Mutating a minibinder against a bacterial DUF4258 domain-containing protein

The target is a bacterial DUF4258 domain-containing protein, with the sequence: MVKRKSLRPAKEPNLMQKIRVALASGDYLDTVHASERQAERNITAPEYEYVLKHGWHEASKDRLDESYDAWNYAIRGRTLEQRELRVIVSFDPAGLLIITVIDLEVA

The starting binder is: SEELKRERERLAEEFERLFREADKEIKLPLSMFAYFLPEIRKIDDPEYIRRVIKFLKKSIEWLKKAQQ

Predicted complex (target, then binder):
Amino acid sequence: MVKRKSLRPAKEPNLMQKIRVALASGDYLDTVHASERQAERNITAPEYEYVLKHGWHEASKDRLDESYDAWNYAIRGRTLEQRELRVIVSFDPAGLLIITVIDLEVA
Amino acid sequence: SEELKRERERLAEEFERLFREADKEIKLPLSMFAYFLPEIRKIDDPEYIRRVIKFLKKSIEWLKKAQQ
């Protein structure tokens, strides 16, 4: 049986621009999980926002969330303090959702 | 503080009420706000809970419009 990946919703063609627009307009929300991971790992909103603005789309880490029939996108980059983060985002009709933030330099 | 805790609880209850009312009325697809339902009482900052509520209200407005 062929996997149904080709029958899934298309990814955003202008992802990074859409993210930047959402950040500039304030139409974004972090989840409880992202907030708790921020507190546990000392990752602040300015830090993950910087990565979303200046990082790159790590497309190989994108995942389809079948519960929402929506793509979760991975954005990777370094903060001004040189911490490397992966920020997982998705979209809702109300705006951008920050699903989780991963500190890639945790030993 | 006890005042902060009471405010967080009041806001979480408002979220839960709004979500449940919307779920009955507009056949809300299992939106990402269902994701918040088990977690809303764990949020420390009442300002963030207000922001979650703001987003929920916007999504409800969008979905009601889409059903017309």
């Amino acid at each position: 049986m062929v996997k149904r990946k080709s029958l899934r919703p298309a990814k955003e063609p202008n992802l990074m621009q859409k993210i930047r627009v959402a950040l500039a307009s304030g139409d974004y929300l972090d989840t409880v999980h992202a907030s708790e991971r921020q507190a546990e790992r000392n990752i602040t909103a300015p830090e993950y926002e910087y990565v979303l603005k200046h990082g790159w789309h790590e497309a190989s880490k994108d995942r389809l969330d079948e519960s929402y029939d929506a793509w979760n996108y991975a954005i990777r980059g370094r903060t001004l303090e040189q911490r490397e983060l992966r920020v997982i985002v998705s979209f809702d009709p109300a705006g951008l959702l920050i699903i989780t933030v991963i500190d890639l330099e945790v030993a | 503080s006890e005042e902060l805790k009471r405010e967080r609880e009041r806001l979480a209850e408002e979220f839960e009420r709004l979500f449940r009312e919307a779920d009955k009325e507009i056949k809300l697809p299992l939106s990402m706000f269902a994701y918040f339902l088990p977690e809303i009482r764990k949020i420390d900052d009442p300002e963030y809970i207000r922001r979650v509520i703001k987003f929920l209200k916007k999504s409800i407005e969008w979905l009601k419009k889409a059903q017309q």

All structures and binding effects here are model predictions, and experiments might show something different.

Round 1 mutates the binder's Ser31 to Met in helix 2, and Lys58 to Phe and Trp62 to Tyr in helix 3. Basically, predicted binding goes nowhere. The binder shifts, and Met31 rests against target Tyr68, which serine only grazed. Phe58 lies against target Pro93 and Ala94 but gives up lysine's salt bridge to target Asp27, while Tyr62 keeps the contact with Pro93. Gains and losses may cancel, and the starting design remains the baseline.

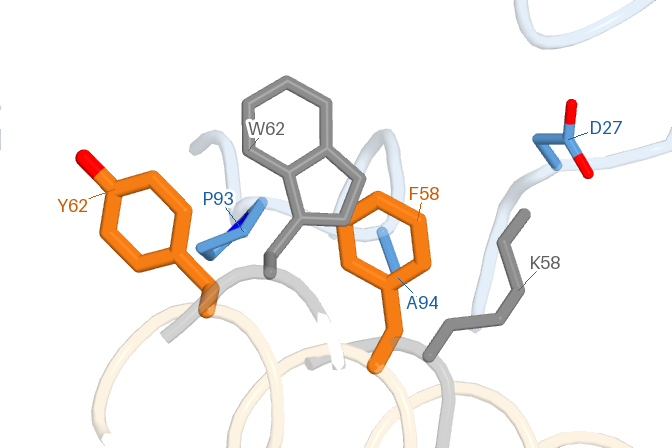
Lys58 to Phe and Trp62 to Tyr near target Asp27, Pro93 and Ala94, with old side chains in gray, new ones in orange and target residues in blue. Here and below, any dashes link polar atoms that lie close in one sampled model; the text follows the consensus of the predictions, so the two can differ.

Round 2 mutates Met32 to Ile and Ser59 to Arg. The change is predicted to help binding. As the binder repositions, residue 32 moves from target Asp92 and Leu97 to Thr31 and Ile99. Arg59 replaces serine's hydrogen bond to target Asp92 with a salt bridge, a natural pairing for an acidic side chain. The backbone of binder residues 29 to 31 also gains hydrogen bonds to target Tyr68, although binder Lys58 loses its salt bridge. Either mutation could be responsible, and both enter the baseline.

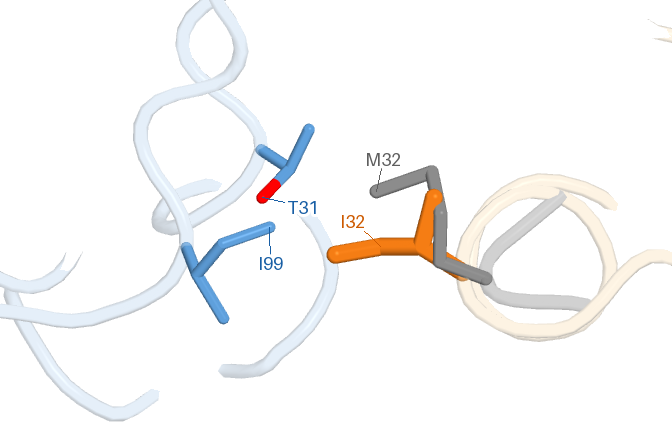
Met32 to Ile beside target Thr31 and Ile99, with the old binder laid onto the new pose.

Round 3 mutates Phe33 to Tyr in helix 2. For this variant, the predicted affinity improves. Phenylalanine only brushed target Leu29, whereas tyrosine lies against target Asp92 and hydrogen-bonds to it. The added hydroxyl probably explains the gain, which comes even though the backbone hydrogen bonds to target Tyr68 disappear. Tyr33 is carried forward.

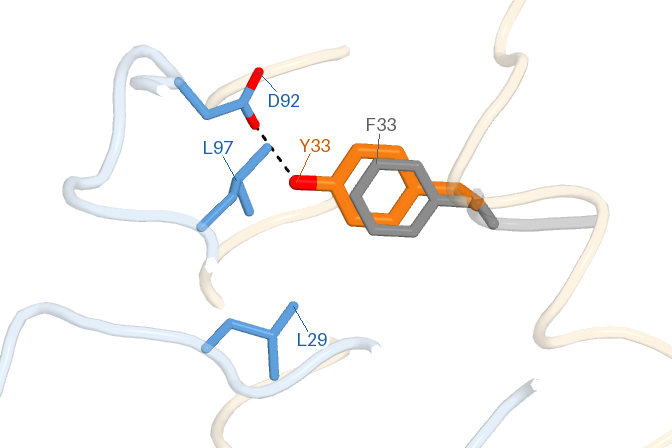
Phe33 to Tyr with target Leu29, Asp92 and Leu97.

Round 4 mutates Tyr48 to His, Arg51 to Tyr and Lys54 to Trp, all in helix 3. Modeling suggests that the binder loses much of its affinity, and no reliable complex emerges. In the baseline, Tyr48 and Arg51 flank target Leu29 and hydrogen-bond to the backbone of target Asp30 and Tyr28, respectively, while Lys54 pairs with target Asp27. Removing both positive charges and disturbing these polar contacts together may be too much. The baseline stands.

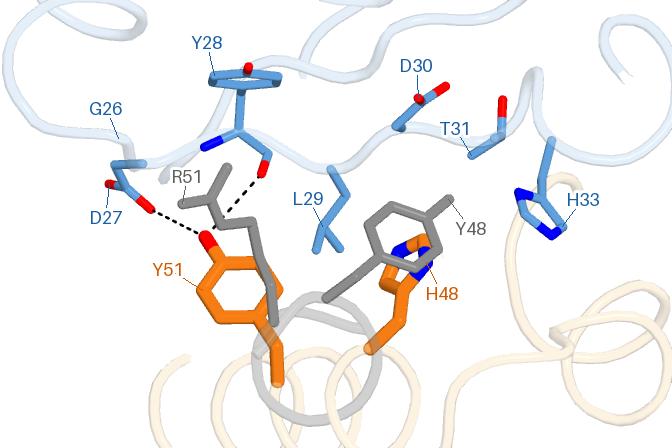
Arg51 to Tyr and Tyr48 to His along the target stretch from Gly26 to Thr31, with His33.

Round 5 mutates Arg59 to Pro. In silico, affinity falls far below the baseline. Proline touches target Pro93, but the salt bridge to target Asp92 and the contact with Tyr68 are gone. Proline also lacks the backbone NH that a helix needs, so the cost may reflect a strained helix 3 as well as the missing charge. Arg59 stays.

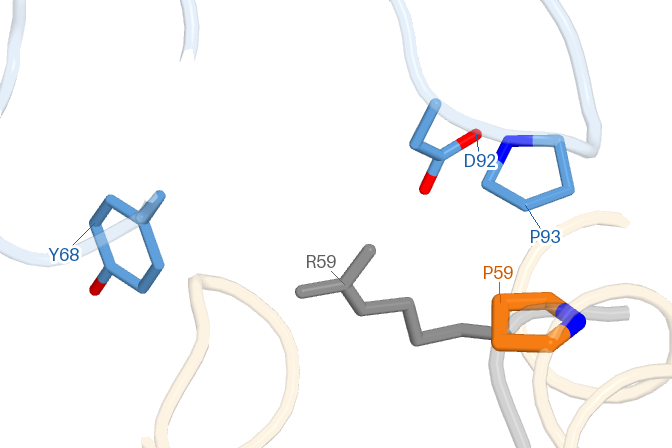
Arg59 to Pro near target Tyr68, Asp92 and Pro93.

Round 6 mutates Ile32 to Val, Phe36 to Glu and Val52 to Phe. This binder is expected to engage the target far less tightly than the baseline does. The shorter Val32 leaves target Thr31 and only skims Leu97. Binder Phe36 covered target Leu29, Thr31 and Ala34, whereas Glu36 reaches only target Val32. Phe52 still meets target Leu29. Lost nonpolar coverage from helix 2 is a plausible cause, and none of the three is kept.

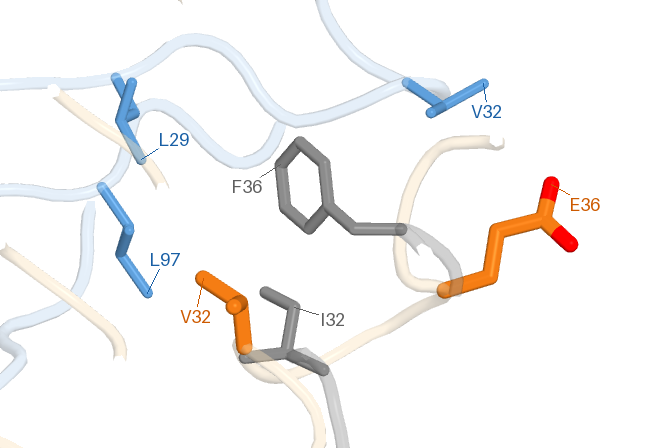
Phe36 to Glu and Ile32 to Val near target Leu29, Val32 and Leu97, with the old binder laid onto the new pose.

Round 7 mutates Phe19 to Tyr, Tyr35 to Asp and Gln67 to Met. Basically, these push predicted binding upward. Residues 19 and 67 make no lasting contact with the target before or after. Tyr35 only grazed target Ala34, whereas Asp35 sits against target Val32, joined there by binder Phe36 and Glu39. Binder Ile32 gains target Tyr68, while Phe36 leaves target Leu29 and Ala34. The smaller residue at 35 may let helix 2 settle better, though its share is not isolated. All three join the baseline.

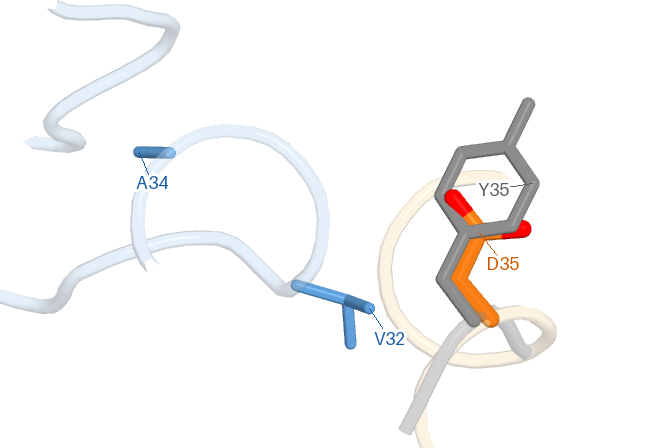
Tyr35 to Asp beside target Val32 and Ala34.

Round 8 mutates Ala22 to Gly, Phe55 to Gln and Arg59 to Gly. The change is predicted to hurt binding severely, and the binder finds no dependable placement. Ala22 lies away from the interface, but Phe55 nestles between two target segments, Asp27 to Leu29 and Ala94 to Leu97, and also touches Asp92. Polar glutamine is probably a poor filler for this largely nonpolar site. Gly59 cannot form a salt bridge, and both glycines may loosen their helices. The baseline is unchanged.

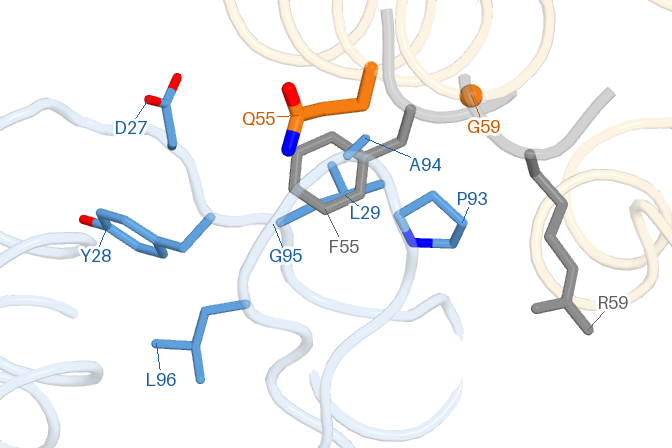
Phe55 to Gln and Arg59 to Gly near target Asp27 to Leu29 and Pro93 to Leu96.

Round 9 mutates Val52 to Leu and Phe55 to Leu. For this variant, the predicted affinity declines steeply, with no trustworthy bound structure. Both substitutions stay hydrophobic, so shape is the likelier problem. Leucine lacks the broad, flat ring of Phe55, and at 52 it adds bulk where valine already meets target Leu29. Both are discarded.

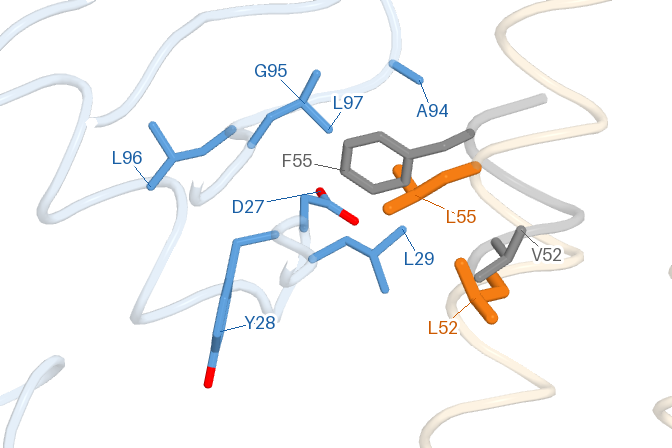
Phe55 to Leu and Val52 to Leu near target Asp27 to Leu29 and Ala94 to Leu97.

Round 10 mutates Tyr48 to Gln. Modeling suggests that the binder roughly retains its affinity. Tyrosine lay against target Leu29 and Asp30 and hydrogen-bonded to the Asp30 backbone, while glutamine makes no persistent contact. Those interactions apparently add little, a reminder that a visible contact need not be an important one. The baseline keeps Tyr48.

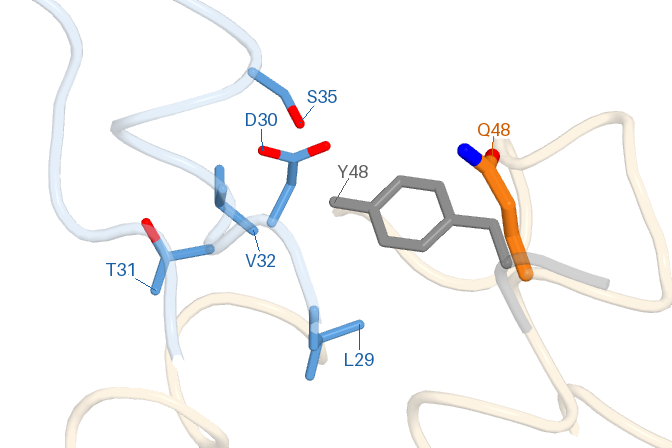
Tyr48 to Gln near target Leu29 to Val32 and Ser35.

Round 11 mutates Ile32 to Asp, Tyr33 to His and Tyr48 to Val. In silico, affinity drops far below the baseline, and the complex cannot be modeled reliably. Asp32 puts a charge where isoleucine lay against target Thr31 and Tyr68, and His33 may be too short to reach target Asp92. Since round 10 showed the contacts of Tyr48 to be dispensable, suspicion falls mainly on the helix 2 mutations. Nothing is carried forward.

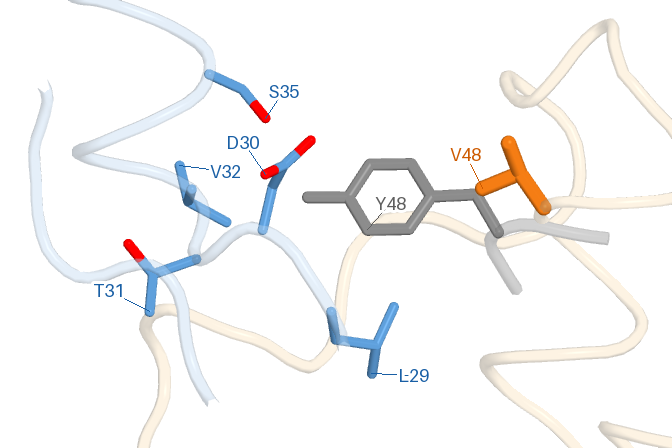
Tyr48 to Val near target Leu29 to Val32 and Ser35.

Round 12 mutates Arg51 to Asn and Phe55 to Leu. This binder is expected to hold the target far less tightly than the baseline does, and its position is unresolved. Asparagine may not span the distance over which arginine hydrogen-bonded to the backbone of target Tyr28. Leu55 is shared with round 9, which points toward the lost ring without proving it responsible. The baseline remains.

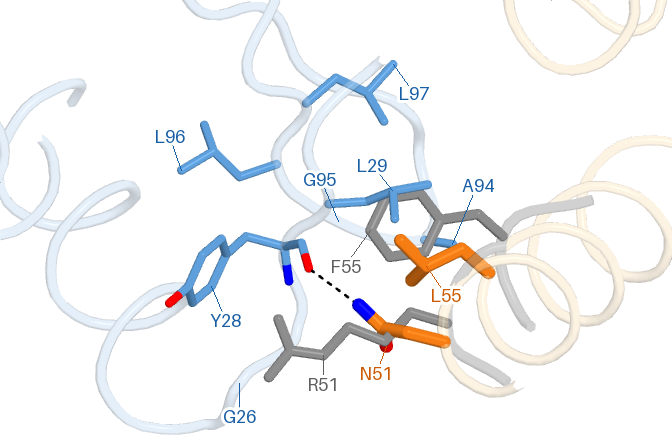
Phe55 to Leu and Arg51 to Asn near target Gly26, Tyr28, Leu29 and Ala94 to Leu97.

Round 13 mutates Glu39 to Asp, Tyr48 to Val and Val52 to Tyr. Basically, these push predicted binding sharply downward, leaving no credible docking arrangement. Asp39 shortens a side chain that touched target Val32, and Val48 cannot make tyrosine's hydrogen bond to target Asp30. Tyr52 may crowd target Leu29, where the compact valine fitted. The mutations are dropped.

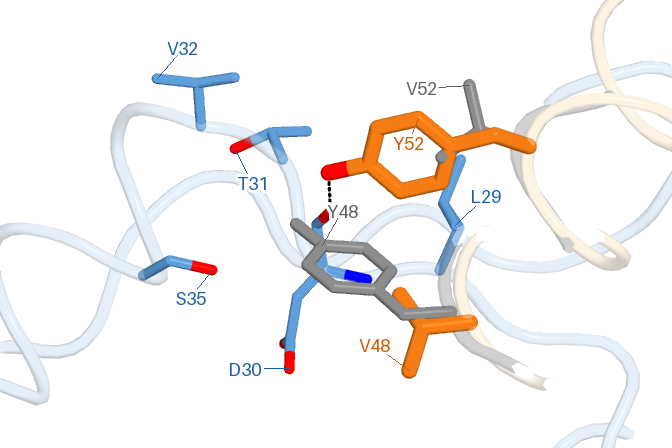
Tyr48 to Val and Val52 to Tyr near target Leu29 to Val32 and Ser35.

Round 14 mutates Tyr48 to Phe, Arg51 to Lys and Phe55 to His. The change is predicted to hurt binding greatly, again without a reliable complex. Each swap looks conservative, yet Phe48 loses a hydroxyl, and Lys51 lacks arginine's guanidinium group for bonding to the target Tyr28 backbone. His55 offers a smaller, more polar ring to target Leu29 and Leu97, which may be the main cost. The baseline holds.

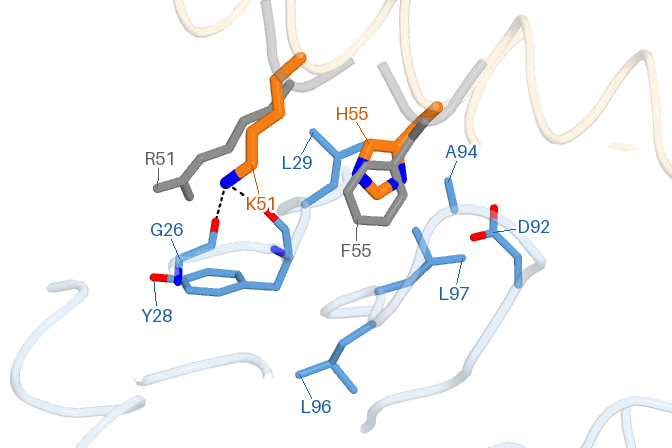
Phe55 to His and Arg51 to Lys near target Gly26, Tyr28, Leu29, Asp92, Ala94, Leu96 and Leu97.

Round 15 mutates Val52 to Arg and Trp62 to Val. For this variant, the predicted affinity declines markedly. Arg52 still touches target Leu29 and Val62 still touches target Pro93, so the contacts alone explain little, although binder Arg59 loses target Tyr68. A long, charged side chain may suit Leu29 poorly, and valine offers Pro93 much less surface than an aromatic ring. Neither is adopted.

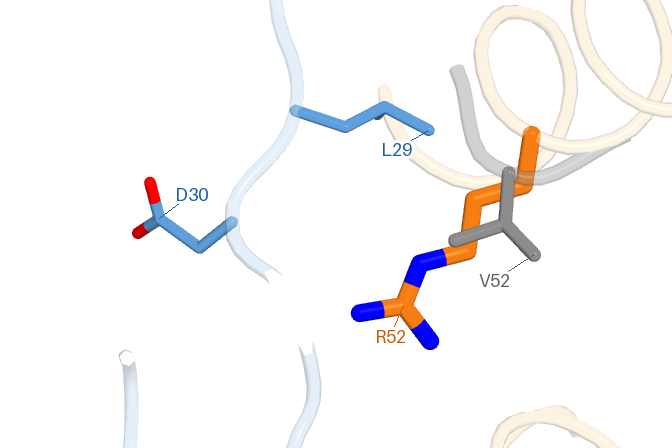
Val52 to Arg beside target Leu29 and Asp30.

Round 16 mutates Ile32 to Leu, Arg51 to Gln and Arg59 to Trp. Modeling suggests a large loss of affinity. Gln51 keeps the hydrogen bond to the target Tyr28 backbone and adds one to Gly26. However, Leu32 moves from target Thr31 and Tyr68 to Leu97, and Trp59 touches target Pro93 with no salt bridge to Asp92. Binder Asp35 and Phe36 also leave target Val32. The missing charge at 59 and the altered helix 2 contacts are likely causes, and the baseline is retained.

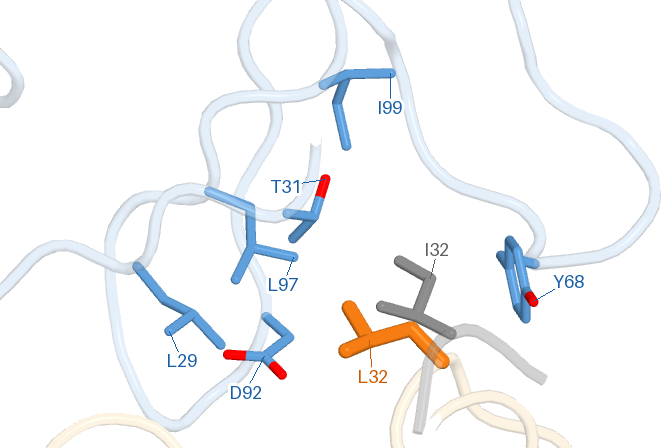
Ile32 to Leu among target Leu29, Thr31, Tyr68, Asp92, Leu97 and Ile99.

Round 17 mutates Asp35 to Ile. In silico, affinity declines relative to the baseline. Although isoleucine might seem a better partner for target Val32, it makes no sustained contact. Binder Phe36 and Glu39 also leave Val32, and Phe36 returns to target Leu29 and Ala34. This partly reverses the rearrangement of round 7, suggesting that aspartate helps position helix 2. Asp35 stays.

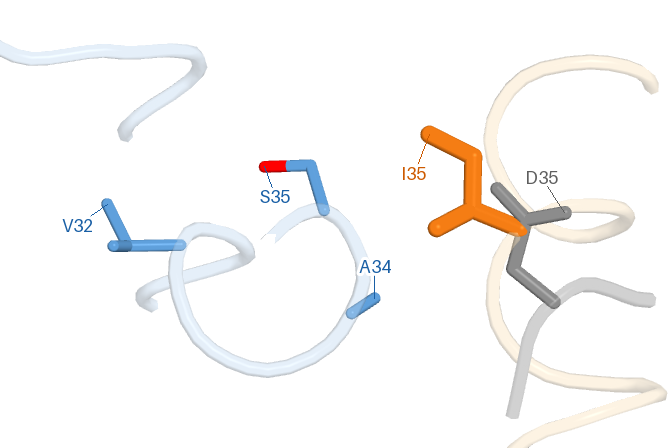
Asp35 to Ile near target Val32, Ala34 and Ser35.

The best design is therefore the baseline from round 7, carrying Phe19 to Tyr, Met32 to Ile, Phe33 to Tyr, Tyr35 to Asp, Ser59 to Arg and Gln67 to Met. It is predicted to bind far better than the start, with a confidently modeled interface. Its sequence is: SEELKRERERLAEEFERLYREADKEIKLPLSIYADFLPEIRKIDDPEYIRRVIKFLKKRIEWLKKAMQ

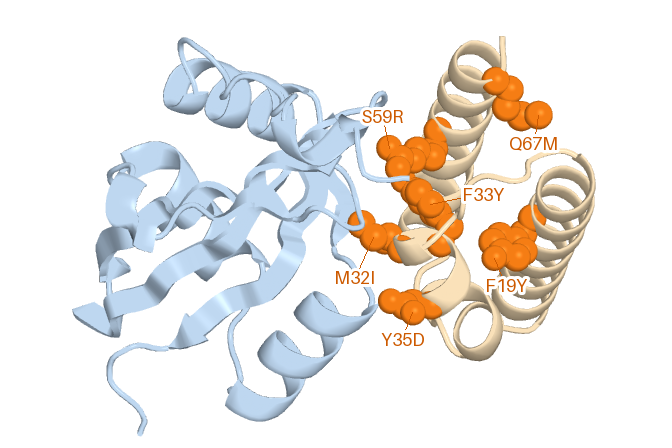
The final complex, with the target in pale blue, the binder in pale orange and side chains that differ from the start as orange spheres.

For this target, the predictions favor a phenylalanine at binder position 55, seated between the target's Asp27 to Leu29 and Ala94 to Leu97 segments. Every variant replacing it fares much worse, though always alongside other mutations. They also favor two partners for target Asp92, a salt bridge from Arg59 and a hydrogen bond from Tyr33, each supported by a single-mutation comparison.

Around this center, they favor Ile32 against target Thr31 and Tyr68, and Asp35 with Phe36 against target Val32. Evidence from combined mutations also points to a compact Val52 against target Leu29, a long hydrogen-bond donor at 51 for the target Tyr28 backbone, and an aromatic ring at 62 over target Pro93. Lys54 complements target Asp27, while position 48 tolerates glutamine. The predictions argue against smaller or more polar residues at 55, bulkier ones at 52, isoleucine at 35, and proline or other substitutions that remove the positive charge at 59.